# Side-chain changes in a minibinder against cytochrome c-552 Ks_3358

The target was cytochrome c-552 Ks_3358 from Planctomycetota, or possibly one domain of it. Its site combined a helical surface with a methionine-rich loop.

Target sequence: MKNKNTLTLALFSVTIGASAFFFGTSVSKASNIDGMKLYLQHCKTCHGVDGNPTDLGEGLGARKFADAEWQAKTSDERIIEQINEGTPEMMMPFKEKLTPEEVKALVPVVRGFKK

Starting binder, 94 residues: SSEEEAEREVERRAKRQIRVTRLMAELGREDANAGWILLKWQIEYLKALRDEIRDNFHKPRFRYYVREMEELIAEAKKVLREAQEEQRRQRARQ

Computed backbone of the complex, before any changes:
Amino acid sequence: MKNKNTLTLALFSVTIGASAFFFGTSVSKASNIDGMKLYLQHCKTCHGVDGNPTDLGEGLGARKFADAEWQAKTSDERIIEQINEGTPEMMMPFKEKLTPEEVKALVPVVRGFKK
Amino acid sequence: SSEEEAEREVERRAKRQIRVTRLMAELGREDANAGWILLKWQIEYLKALRDEIRDNFHKPRFRYYVREMEELIAEAKKVLREAQEEQRRQRARQ
Repeated sequence: MKNKNTLTLALFSVTIGASAFFFGTSVSKASNIDGMKLYLQHCKTCHGVDGNPTDLGEGLGARKFADAEWQAKTSDERIIEQINEGTPEMMMPFKEKLTPEEVKALVPVVRGFKK
Repeated sequence: SSEEEAEREVERRAKRQIRVTRLMAELGREDANAGWILLKWQIEYLKALRDEIRDNFHKPRFRYYVREMEELIAEAKKVLREAQEEQRRQRARQ
């Protein structure tokens, strides 16, 4: 069943399908985005599995997410903007590859690398 | 001068983009699914910089950068095609 309509989950009987048991079952899965999985798929190549830039990331000026000063100075909105828009020659934009909800789910992952 | 500063800046950009494109091509050979997306975008950046240099910077050393970028673009496109073909083969087996 379609759960882009999160209202269906909350409200009624509608959708409690046994179908939940195929590999695609059920409930609120559409709203349950795994930010770490997205990070490992799209971000780690430059930003590293631990938030410290790889050699490629360093060559592109990638932000070191473990840096507490940067974490303190940088708003969630700025992180979202950077992911969506990128920076020419430095970071590709993700707004055409990731939904707004997926981009938002990356923010806690970026924050979690703070030392 | 302003012209000399522009030449130094574009040369710094060229060296960076050449180096990172080589790294992305290496990664694209290793991981057909993740690496090719980065490389696709990087090729467009490298092409744009090659055009900027070719059109606006005419001293002999910039011709070497343009040639190196052209060779790297061709290599990177080959890596991209091979990664996309491997991805199609993986899907066909699904």

The target's helices supplied T45, D55, L56, G59 and L60, while its loop regions supplied T87, E89, M90, M91, M92, P93 and K97. All mutations were in the binder. The structures and effects described here were predicted by a model, and real binding may differ.

## Trial 1

K77→R left the score essentially unchanged, so the starting design remained the parent, the best design so far. Neither side chain made steady contact with the target from this position in helix 3.

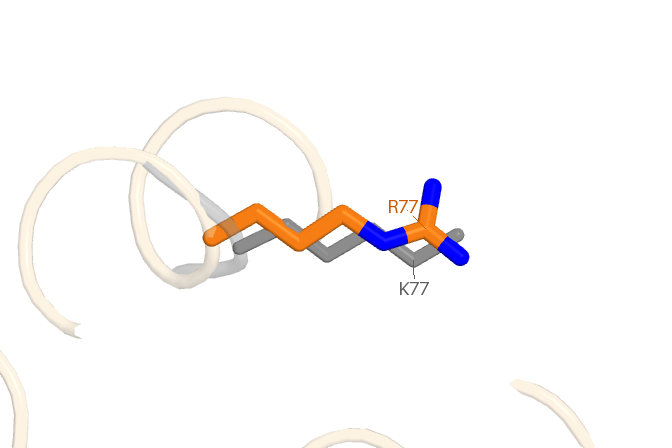
K77→R, with the old side chain gray and the new one orange; target residues, blue in close-ups, are too distant to appear. These views use one predicted model apiece and draw its polar contacts as dashes; a bond that most other predictions lack is treated as absent in the text.

## Trial 2

With V20→W, the modelled interface deteriorated sharply. The valine, in helix 1, had nestled against target L56, G59 and L60, whereas the variant could not be placed reliably. The indole was probably too large for that space.

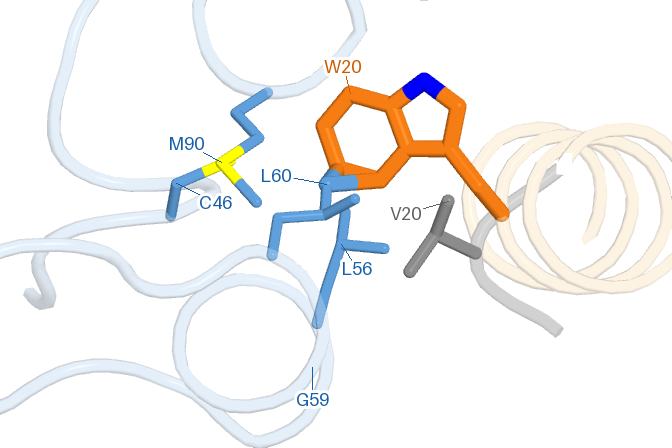
V20→W beside target C46, L56, G59, L60 and M90.

## Trial 3

Together, R13→M, L23→F and Y45→L had a strongly negative predicted effect. In the parent, R13 formed a salt bridge with target E89, L23 met target L56, and Y45 lay against target P88 and E89. No dependable binding mode emerged, and the trial could not apportion the blame.

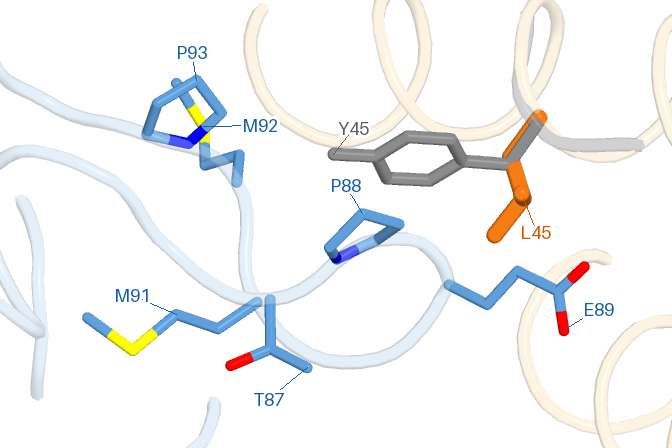
Y45→L overlaid on the parent's pose, near target P88, E89 and M92.

## Trial 4

Q17→H made little difference to the score, and the parent stayed. Histidine still rested against target E89 from helix 1 but lost the glutamine's hydrogen bond to its backbone. Binder Y45 gained a hydrogen bond to that glutamate, perhaps compensating.

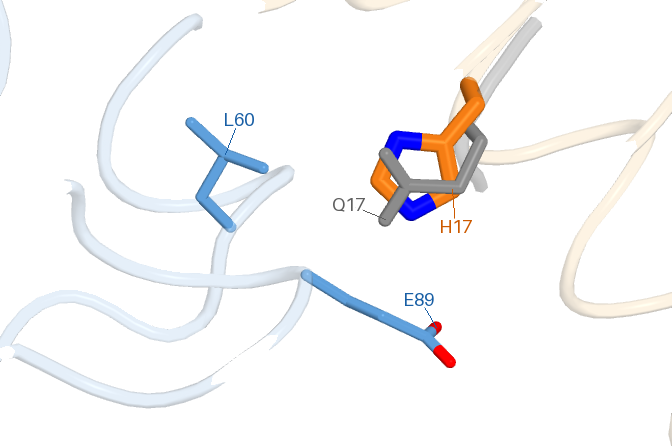
Q17→H with target L60 and E89.

## Trial 5

Y45→V improved the modelled interface greatly and gave the new parent. This helix 2 position kept its contact with target E89 and gave up target P88. Binder W41 now also packed against target E89, although binder Q17 and L38 lost some packing. The compact valine may have let the tryptophan settle better against the loop.

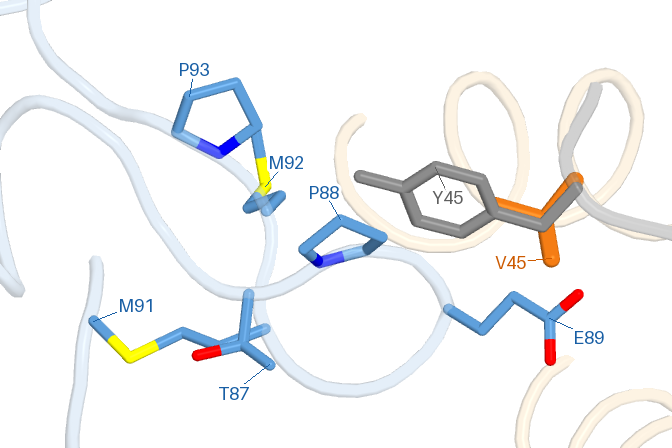
Y45→V beside the target loop, including P88, E89 and M92.

## Trial 6

R13→N, Q17→E and L49→K were predicted to diminish binding severely, leaving the binder's placement uncertain. All three positions had faced target E89, though L49 only grazed it. Removing the salt bridge while adding an acid near that glutamate was a plausible cause.

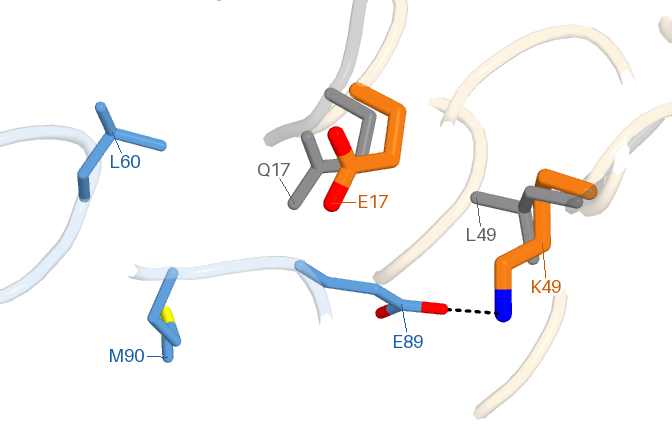
Q17→E and L49→K near target L60, E89 and M90.

## Trial 7

The variant carrying M24→Y, W41→Y and V45→H was far inferior by the score. Binder M24 had touched target L56, while W41 and V45 had lain against the target loop. Both patches may have been disturbed, but there was no trustworthy pose to show how.

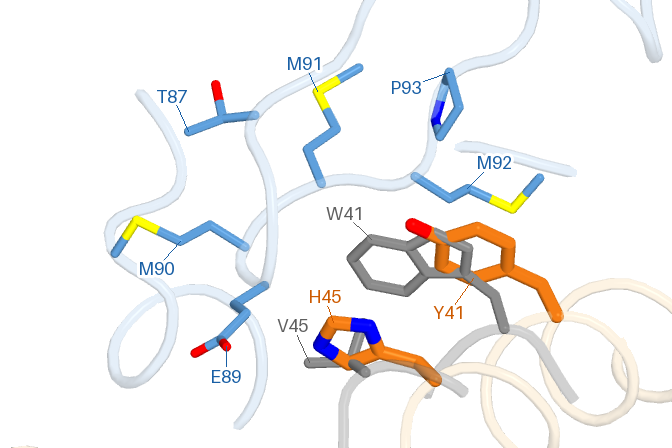
W41→Y and V45→H with target T87 and E89 through P93.

## Trial 8

For E4→D, Q17→M and M24→I, the predicted effect was negative. Methionine replaced the hydrogen bond to the target E89 backbone with simple packing, and position 4 had no lasting contact either way. Isoleucine still reached target L56, but binder V20 no longer did, suggesting a poorer fit along helix 1.

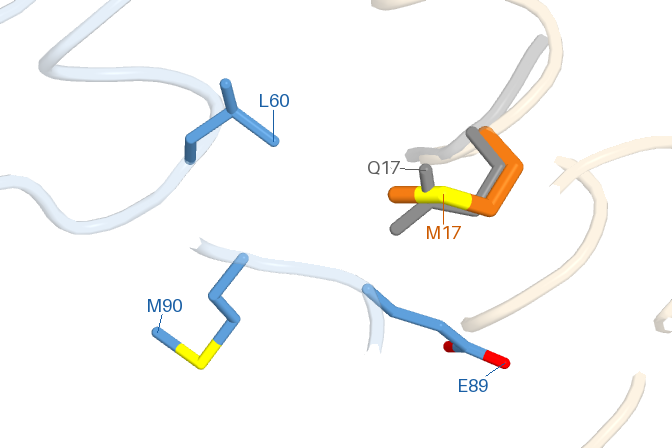
Q17→M near target L60, E89 and M90.

## Trial 9

The modelled interface deteriorated with Q17→I, L23→V and W41→Y. Tyrosine retained target M92 and P93 but not the tryptophan's contacts with target E89 and M91. Position 17 lost its hydrogen bond, while V23 still met target L56. Thinner coverage of the loop may have contributed.

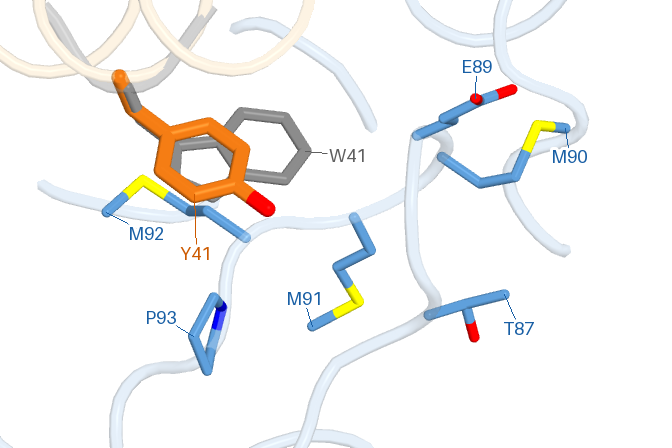
W41→Y alongside target T87 and E89 through P93.

## Trial 10

K59→A was neutral by the score and was not kept. It lay in a binder loop, where neither lysine nor alanine consistently engaged the target.

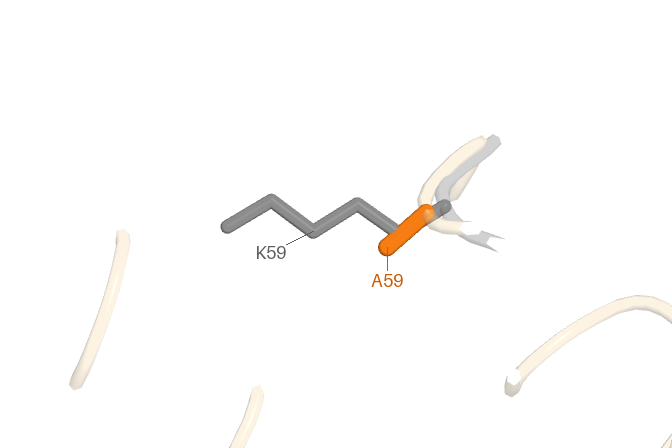
K59→A, with no target residue near enough to draw.

## Trial 11

V20→L was predicted to diminish binding greatly. Leucine kept target G59 and L60 but lost target L56. Nearby, binder R16 left target M90 and hydrogen-bonded to the target G59 backbone. Since tryptophan had also fared badly here, the likely problem was size: a glycine lets helices approach closely, leaving little room opposite it.

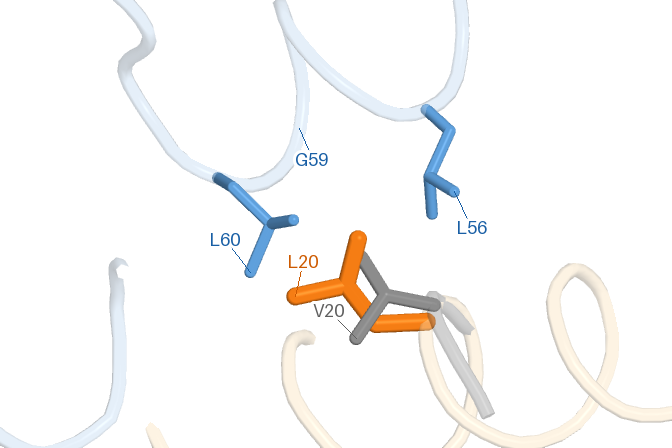
V20→L facing target L56, G59 and L60.

## Trial 12

R16→A, L23→Y and L49→Y gave a design far inferior by the score, with no convincing pose. Alanine removed the long side chain that had lain against target M90, and the tyrosines added bulk near target L56 and E89. Either lost packing or crowding could have been responsible.

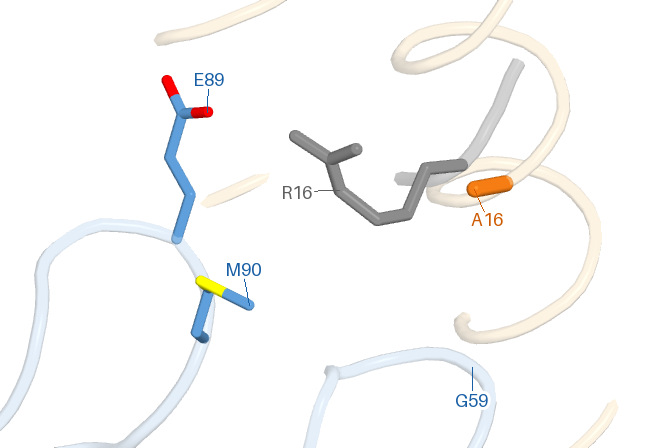
R16→A with target G59, E89 and M90.

## Trial 13

R19→Y, W36→V and I37→D were predicted to boost binding, and all three passed into the new parent. In helix 2, I37 had packed against target M92 and K97; aspartate gave up the methionine but stayed against the lysine and formed a salt bridge with it. Binder W41 also exchanged target P93 for M90.

Position 19 still only brushed target D55 and G59, and position 36 still lacked a steady contact. The charge pair was therefore the most appealing explanation, although no variant isolated it.

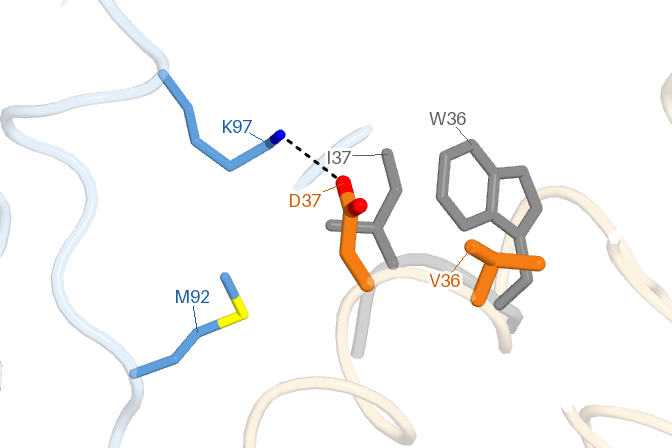
I37→D and W36→V with target M92 and K97.

## Trial 14

After Y19→F, A34→V and L38→P, the modelled interface deteriorated badly. Positions 19 and 34 remained marginal contacts. Binder L38 lay against target T45 in this parent, whereas proline merely skimmed target M92. Lacking a backbone NH, proline may also have disrupted helix 2.

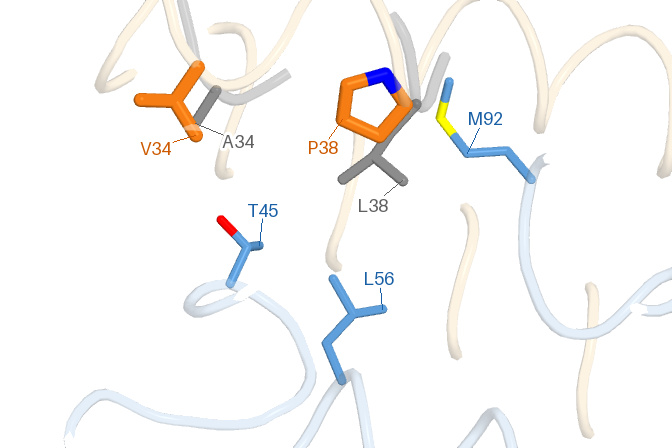
L38→P and A34→V near target T45, L56 and M92.

## Trial 15

L23→I, M24→V and W41→F had a negative predicted effect. Both aliphatic replacements still reached target L56. Phenylalanine held target E89, M91 and M92 but lost M90. As in trial 9, a smaller ring covered less of the loop, though the accompanying mutations again clouded the attribution.

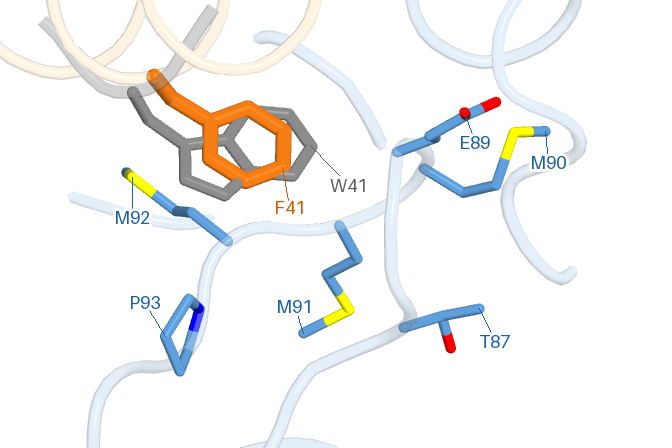
W41→F beside target T87 and E89 through P93.

## Trial 16

Q17→V left the score about level, and the parent was retained. Valine could not hydrogen-bond to the target E89 backbone and scarcely reached that residue, while binder M24 gained contact with target L60. Taken with trial 4, this suggested that the hydrogen bond was dispensable.

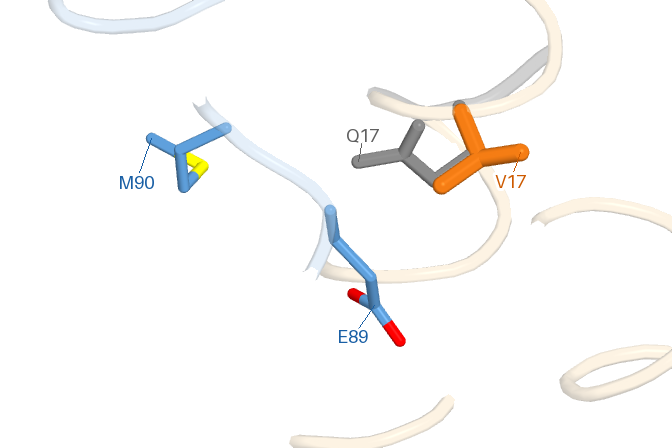
Q17→V near target E89 and M90.

## Trial 17

On its own, R13→M was predicted to diminish binding sharply. The salt bridge from helix 1 to target E89 vanished, and methionine found no stable contact in its place. Binder E52 no longer sat close to that like-charged glutamate, but any relief was evidently insufficient. Losing this arginine could also have explained much of trials 3 and 6.

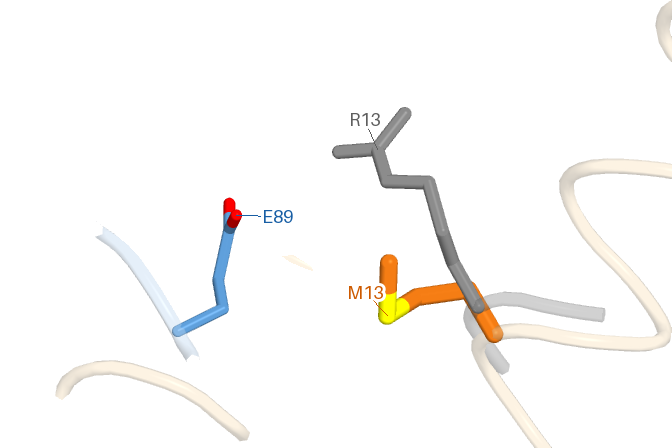
R13→M with target E89.

## What the target wants from a binder

The best design came from trial 13 and carried R19→Y, W36→V, I37→D and Y45→V. It was far superior to the start by the score, with a confidently modelled interface.

Final sequence: SSEEEAEREVERRAKRQIYVTRLMAELGREDANAGVDLLKWQIEVLKALRDEIRDNFHKPRFRYYVREMEELIAEAKKVLREAQEEQRRQRARQ

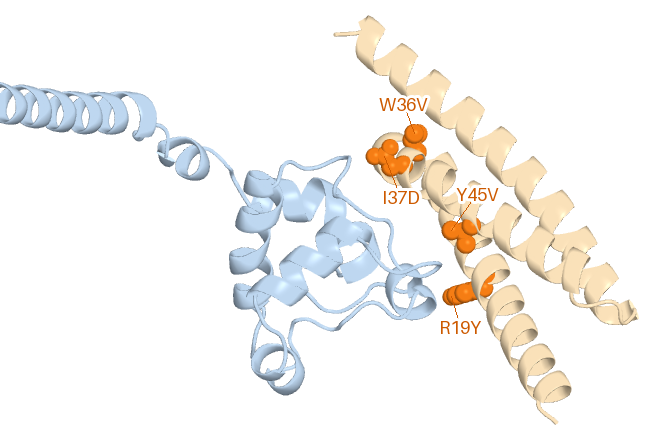
The final complex, with the target pale blue, the binder pale orange and side chains that differ from the start as orange spheres.

The predictions most clearly favored three binder features, each tested by a single mutation: arginine at 13 to pair with target E89, a small valine at 20 against target L56, G59 and L60, and valine rather than tyrosine at 45.

On the less certain evidence of combined mutations, they favored a broad tryptophan at 41 across target E89 through M92, and aspartate at 37 opposite target K97. Supporting packing came from binder L23 and M24 on target L56, binder R16 on target M90, and binder L38 on target T45. Position 17 tolerated histidine or valine.

The predictions argued chiefly against extra bulk at 20 and loss of the positive charge at 13. More tentatively, they disfavored smaller rings at 41 and proline at 38 within helix 2.